# Interface mutations in a minibinder against a Stenotrophomonas pili assembly chaperone

The binder covers a surface made largely of β-strands on the pili assembly chaperone N-terminal domain-containing protein from Stenotrophomonas. One target strand offers its backbone for pairing, and the surrounding patches mix arginines with leucines and aromatic residues. All structures here are computed, and each effect on binding is a prediction drawn from the modelled interface, not a measurement.

Target sequence: MADHHLLSPGRTRLGVVLAALLLGGTAQALEVSPLRVELGPGQPDAELWLYNDSAQPWTGQARLYAWDQATHEERLQPTAALAVSPAALQVPAHARQRLRVVRLGPAPVAEQGYRLVLRAGAESPPVQVSLPVFVAGAAASPAPALAVRLLDAGEPAVLELYNGGARHARLADLAWVAANGQTRPILPGLAGYVLAGQTRRWVLPGTAEAYRDGRFSARIGDQAAQLLDALAPSIATGTPAGL

Starting binder, 69 residues: MSDDDKAFMGDYSPKTIRALKRRLEEAMGQPASPMISNFIILYRLSKNRFRFTFESGKEVEVTLTDEDL

A model of the two together, with the target as the first chain:
Amino acid sequence: MADHHLLSPGRTRLGVVLAALLLGGTAQALEVSPLRVELGPGQPDAELWLYNDSAQPWTGQARLYAWDQATHEERLQPTAALAVSPAALQVPAHARQRLRVVRLGPAPVAEQGYRLVLRAGAESPPVQVSLPVFVAGAAASPAPALAVRLLDAGEPAVLELYNGGARHARLADLAWVAANGQTRPILPGLAGYVLAGQTRRWVLPGTAEAYRDGRFSARIGDQAAQLLDALAPSIATGTPAGL
Amino acid sequence: MSDDDKAFMGDYSPKTIRALKRRLEEAMGQPASPMISNFIILYRLSKNRFRFTFESGKEVEVTLTDEDL
Repeated sequence: MADHHLLSPGRTRLGVVLAALLLGGTAQALEVSPLRVELGPGQPDAELWLYNDSAQPWTGQARLYAWDQATHEERLQPTAALAVSPAALQVPAHARQRLRVVRLGPAPVAEQGYRLVLRAGAESPPVQVSLPVFVAGAAASPAPALAVRLLDAGEPAVLELYNGGARHARLADLAWVAANGQTRPILPGLAGYVLAGQTRRWVLPGTAEAYRDGRFSARIGDQAAQLLDALAPSIATGTPAGL
Repeated sequence: MSDDDKAFMGDYSPKTIRALKRRLEEAMGQPASPMISNFIILYRLSKNRFRFTFESGKEVEVTLTDEDL
């Protein structure tokens, strides 16, 4: 009996839980839900579930890392600001395990990003899971506020996105939109995250000139695609207005 | 290799991590730095074969050479 459901393209909807693994008895069918962990305002903890759909016990470790985008790079650092319990994982065949992520100190002023990393132990097939974790800051009704500019470097073009908002931006379907409205995809699917108050850069195909007569668009979080605002130059000396 | 790469892919040597980043860039036609932070699951399917799974459910397989390991 052929199981056509295991490999059918398009069976996974956008936004479907990524760890909803194919049925069919893979050697290590590990699923995780949710795929993004949030400790909301006034919530010092959150939970997630690890599902072992295989016939073998799964063992591994969970660790938390502070996540930032300083100097335009993705950085992960050991942290004592959060804890995960349990950190040593032993999930029987066909069972599930709850994990709890706990903020150990007071709520931060600004939203903080972290990564929860699960790694298989030596007795389990090698798998690694990496999930974003967001700890809410003090802002009421926080939202991302993206602004974008092309760096004036020649080749290749570099797109810089700054998030001046109080909430991280999850970008998807990054595209360029010409002045005539024609859309050209740049990064279909998840393009990345820009953490609150931080800046991130993308190398684009071609030169900056190729993008001069249009605007960039992306999906931010669960919203429809939208045009991104231009980032004002940081040091604009007065150009004569030609009086 | 930075500590950031190690934290994302930490069961593998720096040489292997660099090779995985390179092969992922090639497979996706995009710079690896954004891609390293974008995956949710990394499976090692065999000695040389790896599968990245992203939040959308998209899967990308890459193959390393023995020299890459």

In the starting model, the binder's first strand pairs with target residues P126 to S130. Its first helix lies against target E74, L76 and R119, while its third helix reaches target R200 and W202. Each variant is built on the incumbent, the best design so far, and compared with it.

## 1. D4Y

D4Y against the starting design gives a large predicted advantage to the variant. The aspartate, in the first helix, rests against target E74 and R75. Tyrosine contacts target E74, L76 and R115 and hydrogen-bonds to R115 and S130. The ring plausibly fills this site better while removing a negative charge beside E74. The pose also shifts, and binder D11 gains a salt bridge to target R119, so the benefit may not be wholly local. D4Y is carried forward.

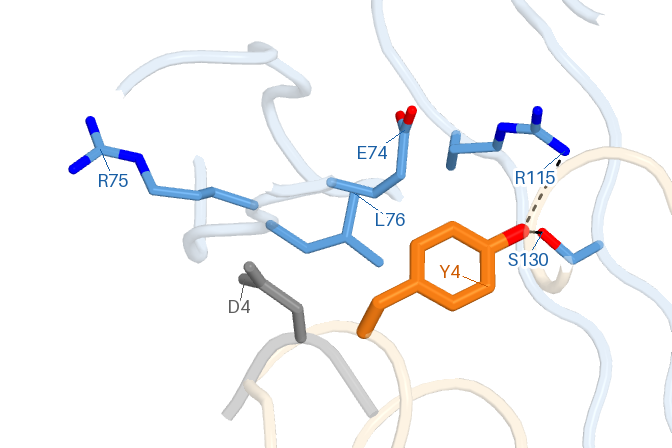
D4Y among target E74, R75, L76, R115 and S130, with the old side chain gray, the new one orange and target residues blue. Here and below, any dashes link polar atoms that lie close in one sampled model; the description keeps to bonds found in a majority of the models.

## 2. Y12V

With Y12V, the modelled complex seems more loosely bound. The loop tyrosine only grazes target P126 and Q128, and valine makes no consistent contact. Binder K6 loses its backbone hydrogen bond to target R119, although binder R51 gains a bond to target A27. The tyrosine may help position the loop and the preceding helix, and it stays.

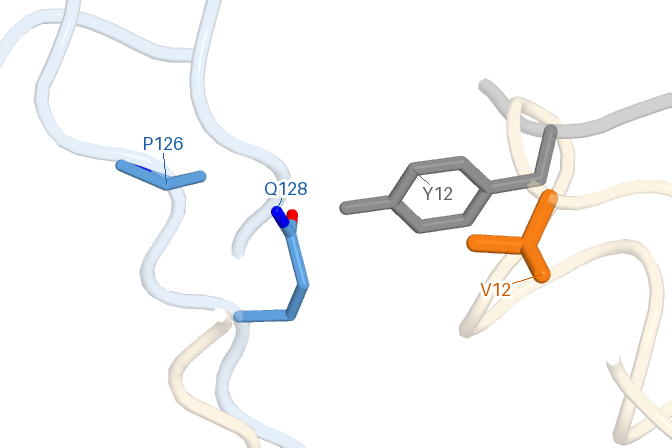
Y12V beside target P126 and Q128.

## 3. F39E and I40S

F39E with I40S is a probable impairment, and a large one, in predicted binding. In the incumbent, loop residue F39 lightly brushes target R115 and S130, while strand residue I40 contacts target L35 and pairs with the backbone of S130. The variant cannot be placed reliably on the target. Losing neighbouring hydrophobic side chains may unsettle the start of the strand, but their effects cannot be separated. Neither mutation is kept.

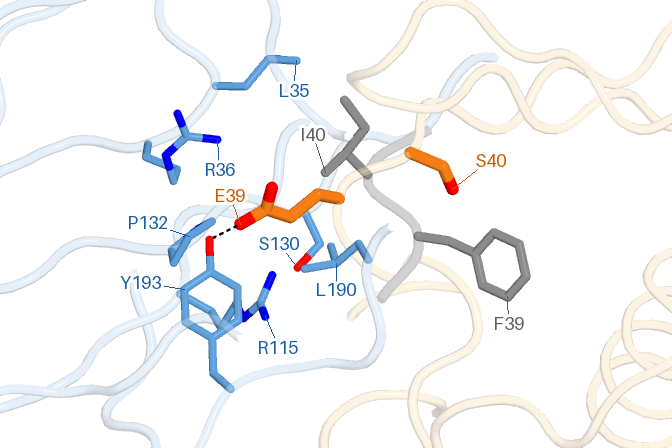
F39E and I40S with target L35, R115, S130 and nearby residues.

## 4. D3S

Within the binder, D3S increases the predicted affinity for the target. The aspartate in the first helix scarcely reaches target L76, whereas serine hydrogen-bonds to its backbone. Binder A7 also settles against L76, which suggests that the small hydroxyl helps seat the helix. D3S joins D4Y in the incumbent.

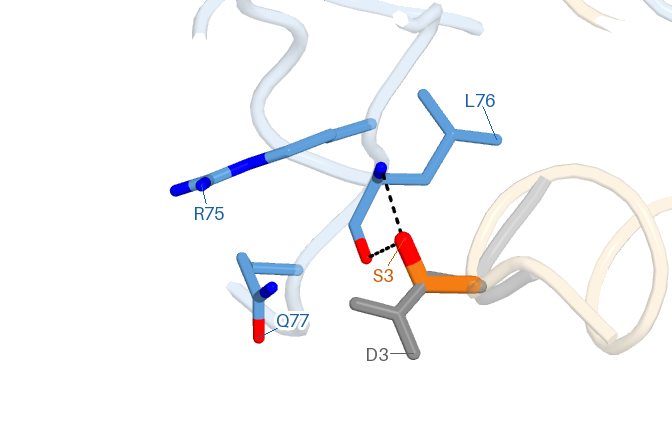
D3S next to target R75, L76 and Q77.

## 5. Y4R and G29P

Y4R with G29P leaves the incumbent a large advantage in predicted binding. Arginine keeps contact with target E74 and L76, but loses the tyrosine's hydrogen bonds and brings a positive charge close to target R115. In the binder loop, proline loses the glycine's faint contact with target V203. Charge repulsion is a plausible cause, though the proline's backbone constraint may contribute. Both mutations are dropped.

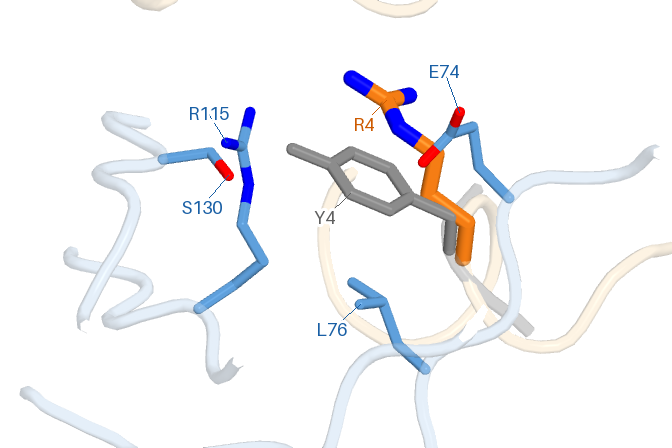
Y4R among target E74, L76, R115 and S130.

## 6. S37Q and E55Y

With S37Q and E55Y, the computed complex seems much more loosely bound. In the third helix, glutamine still touches target E74 but lacks the serine's hydrogen bonds to E74 and R200. In the loop, tyrosine bonds to target R115 and the S130 backbone, giving up the glutamate's salt bridges to target R36 and R170. The new bonds apparently fail to compensate, and either mutation could be responsible. The incumbent stands.

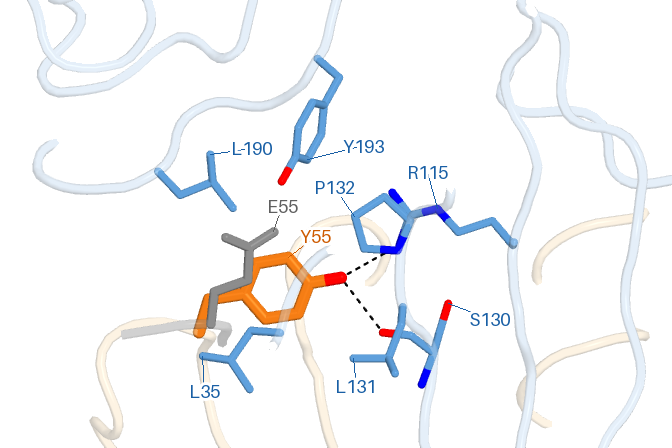
E55Y with target R115, S130, P132, L190 and Y193.

## 7. L42P and E55M

L42P with E55M is predicted to impair binding severely. In the incumbent, binder L42 pairs with the backbone of target Q128, and E55 bridges to target R36 and R170. No dependable pose emerges for the variant. Proline lacks the amide hydrogen used in strand pairing and methionine lacks the charge for salt bridges, so both are plausible causes. Neither is retained.

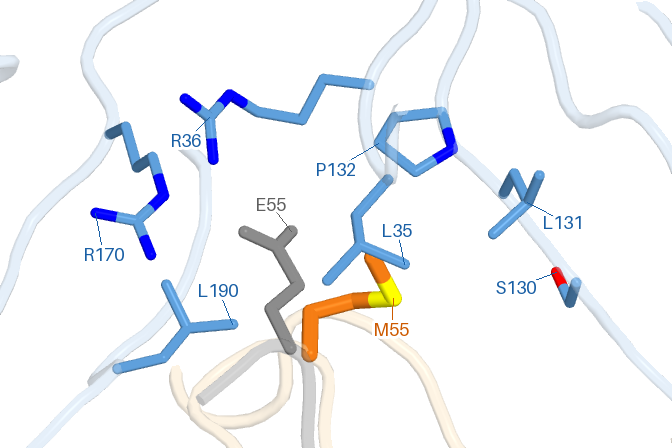
E55M, with the variant laid onto the earlier design's pose, near target L35, R36, R170 and L190.

## 8. F39I

The F39I mutation does not appreciably alter the binder's predicted affinity. Both side chains only skim target R115 and S130, so this loop position appears not to need an aromatic ring. Hydrogen bonds from binder S37 and N38 to target R200, and from binder Q30 to target V203, disappear without evident cost. The incumbent is unchanged.

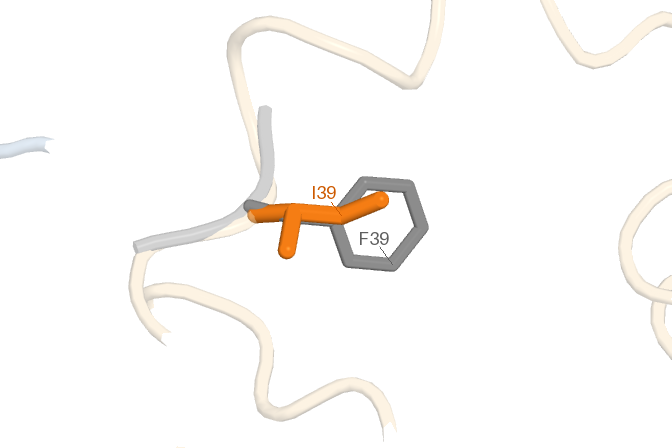
F39I, with no target residue close enough to be drawn.

## 9. F8D

F8D against the incumbent gives a large predicted advantage to the incumbent. From the first helix, phenylalanine lies across target Q128, V129 and S130. Aspartate replaces this packing with a hydrogen bond to S130, the pose shifts, and binder Y4 loses its own bond to that residue. A short, charged side chain seems a poor substitute for a broad nonpolar face over the strand. F8 stays.

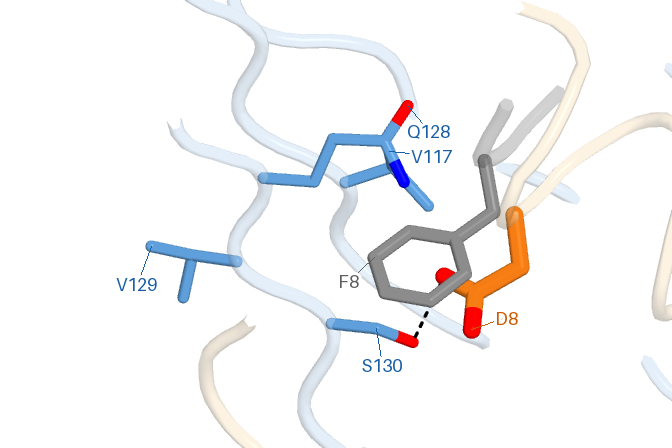
F8D beside target V117, Q128, V129 and S130.

## 10. S37K

With S37K, the modelled complex seems far more loosely bound. Serine hydrogen-bonds to target E74 and R200 and has a backbone hydrogen bond to target R115. Lysine retains only packing against E74, with no salt bridge despite the opposite charge. It is probably too long for this site, and the nearby target arginines may repel it. The mutation is dropped.

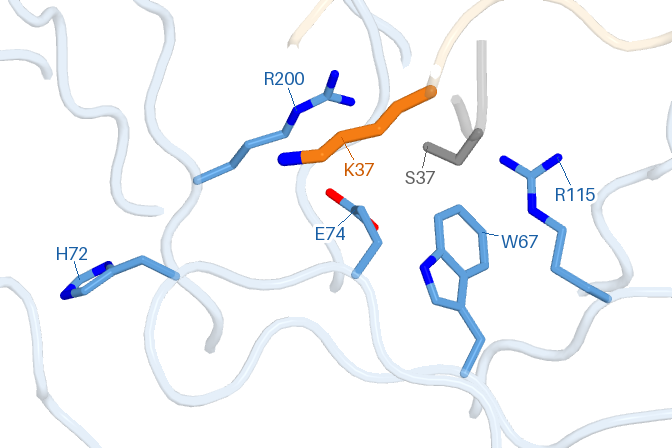
S37K among target W67, H72, E74, R115 and R200.

## 11. S33K

S33K is a probable wash for predicted binding. This third-helix position trades a marginal contact with target E74 for an equally marginal one with target L187. Binder Q30 and P31 exchange their contacts with target V203 for others with target P188 and I186. The position seems peripheral enough to accept a long side chain, and the incumbent keeps S33.

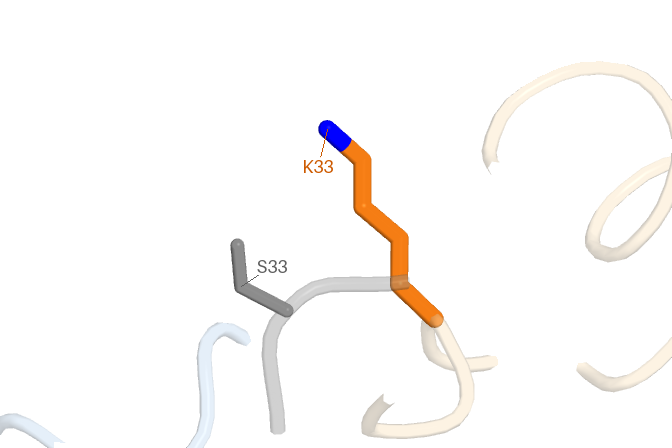
S33K, with the old binder laid onto the new pose and no target residue close enough to be drawn.

## 12. I41M and Y43V

Together, I41M and Y43V leave the binder's predicted affinity about the same. Both sit in the first strand. Methionine rests against target V127 and V129, which isoleucine hardly reaches. Valine keeps the tyrosine's contact with target V127 but exchanges A29 and P126 for Q28. The effects may cancel or may each be small, and neither mutation is carried forward.

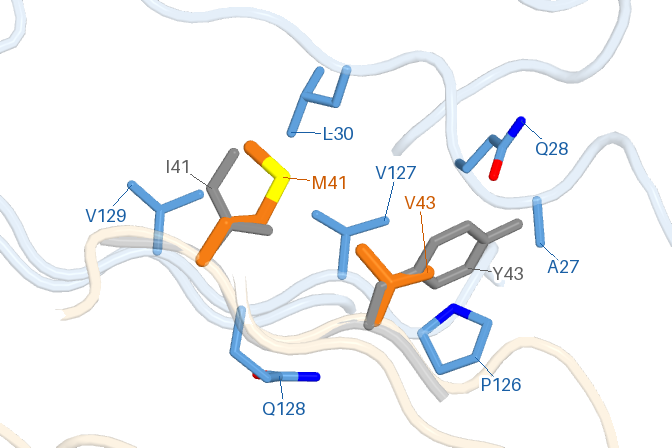
I41M and Y43V with target Q28, L30, P126, V127 and V129.

## 13. Y4E

For Y4E, the predicted binding advantage goes to the incumbent. Glutamate still contacts target E74 and L76, but loses the packing against R115 and the hydrogen bonds to R115 and S130. Aspartate, arginine and glutamate all miss these interactions, which suggests that the site favors the ring and hydroxyl of tyrosine over a charge of either sign. Y4 is retained.

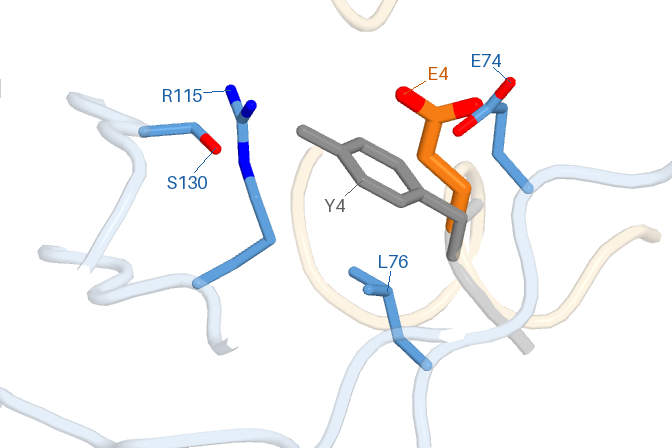
Y4E among target E74, L76, R115 and S130.

## 14. L42P

With L42P alone, the complex is expected to be much more loosely bound. The leucine pairs with the backbone of target Q128, whereas the proline variant has no reliable placement. Proline probably interrupts the pairing between the strands. It suffices to reproduce the outcome of variant 7, leaving the effect of E55M unknown. L42 stays.

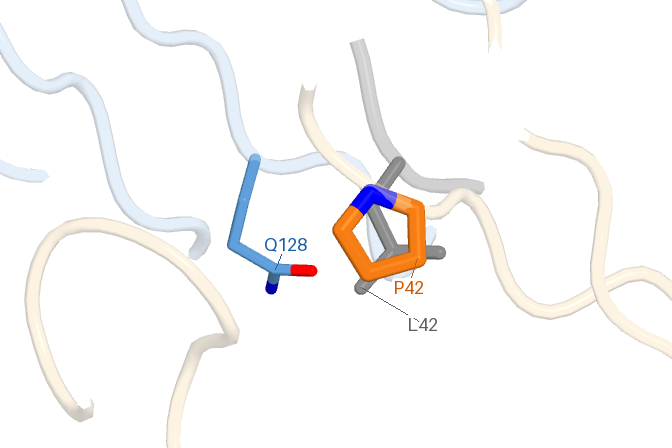
L42P, with the variant laid onto the earlier design's pose, opposite target Q128.

## 15. S37R

S37R is a probable impairment of computed binding. Arginine loses the serine's bonds to target E74, R115 and R200 and merely brushes R200. Binder E55 also loses its salt bridge to target R170. Glutamine, lysine and arginine all forfeit the hydrogen bond to E74, so excess length is a likelier common cause than charge alone. The incumbent keeps S37.

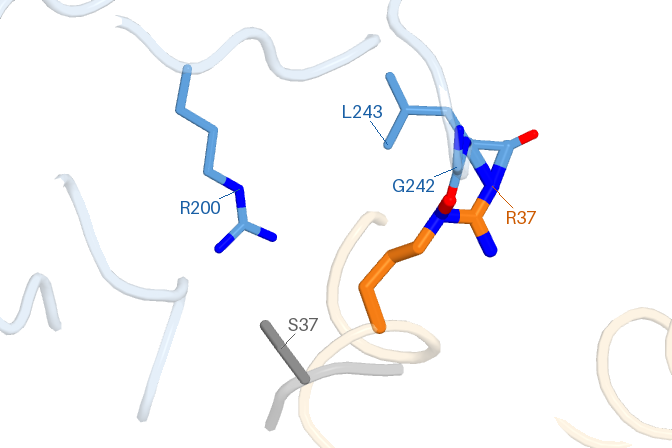
S37R, with the old binder laid onto the new pose, near target R200, G242 and L243.

## 16. P34N and F39I

P34N with F39I increases the binder's predicted affinity. In the third helix, asparagine preserves the proline's backbone hydrogen bond to target R200, adds packing against W202 and bonds to the backbone of V203. Binder position 39 remains at the margin of the interface. Because F39I alone ties with the same incumbent, the gain probably comes from P34N, although a joint effect is possible. Both mutations are carried forward.

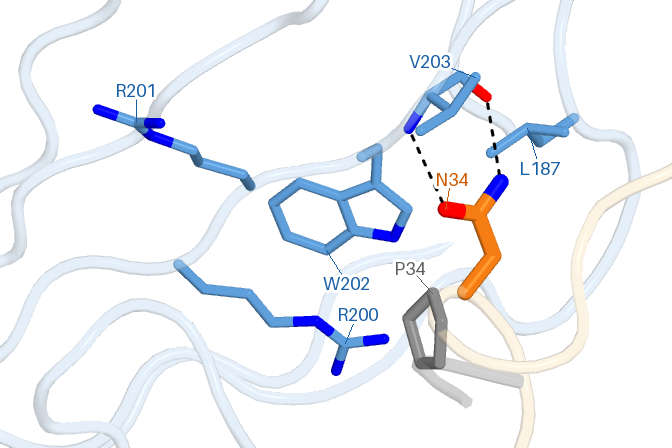
P34N, with the old binder laid onto the new pose, beside target L187, R200, W202 and V203.

## 17. N34Q and Y43K

N34Q with Y43K against the incumbent is a tie in predicted binding. Glutamine reproduces the asparagine's contacts with target R200, W202 and V203, consistent with their shared amide chemistry. Lysine keeps contact with target V127, loses A29 and P126, and hydrogen-bonds to the backbone of Q28. Both positions appear to allow some latitude, though offsetting effects cannot be excluded. Neither mutation is kept.

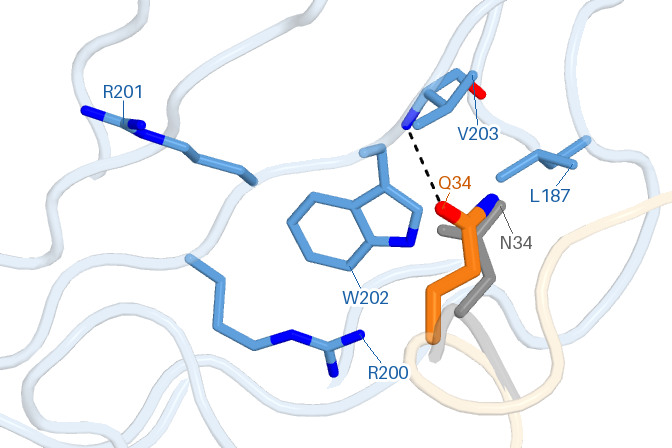
N34Q beside target L187, R200, W202 and V203.

## The final design and what the target favors

The best design carries D3S, D4Y, P34N and F39I. It is predicted to bind far better than the start, and its interface is modelled with confidence.

Final sequence: MSSYDKAFMGDYSPKTIRALKRRLEEAMGQPASNMISNIIILYRLSKNRFRFTFESGKEVEVTLTDEDL

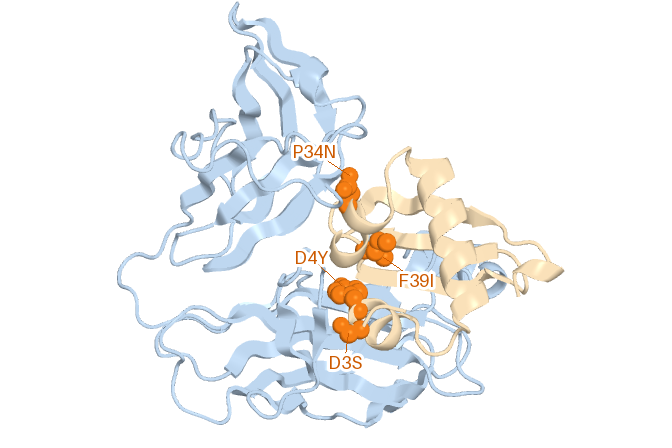
The whole final complex, with the target pale blue, the binder pale orange and side chains that differ from the start as orange spheres.

The predictions favor a binder whose residues 40, 42 and 44 pair through their backbones with target S130, Q128 and P126. In the first helix, they favor tyrosine at position 4 to reach target R115 and S130, phenylalanine at 8 to cover the target strand, and serine at 3 to bond to the backbone of target L76. In the third helix, they favor a small hydroxyl at 37 beside target E74 and an amide at 34 against target W202 and V203. Tyrosine is also preferred to valine at loop position 12.

A hydrophobic residue at binder position 40 and a glutamate at 55, facing target R36 and R170, appear worth keeping, although the evidence comes only from paired mutations. Binder positions 33, 41 and 43 tolerate the substitutions tried, and 39 accepts isoleucine. The predictions argue against proline within the pairing strand, charged replacements for the aromatic residues at 4 and 8, and long side chains at 37.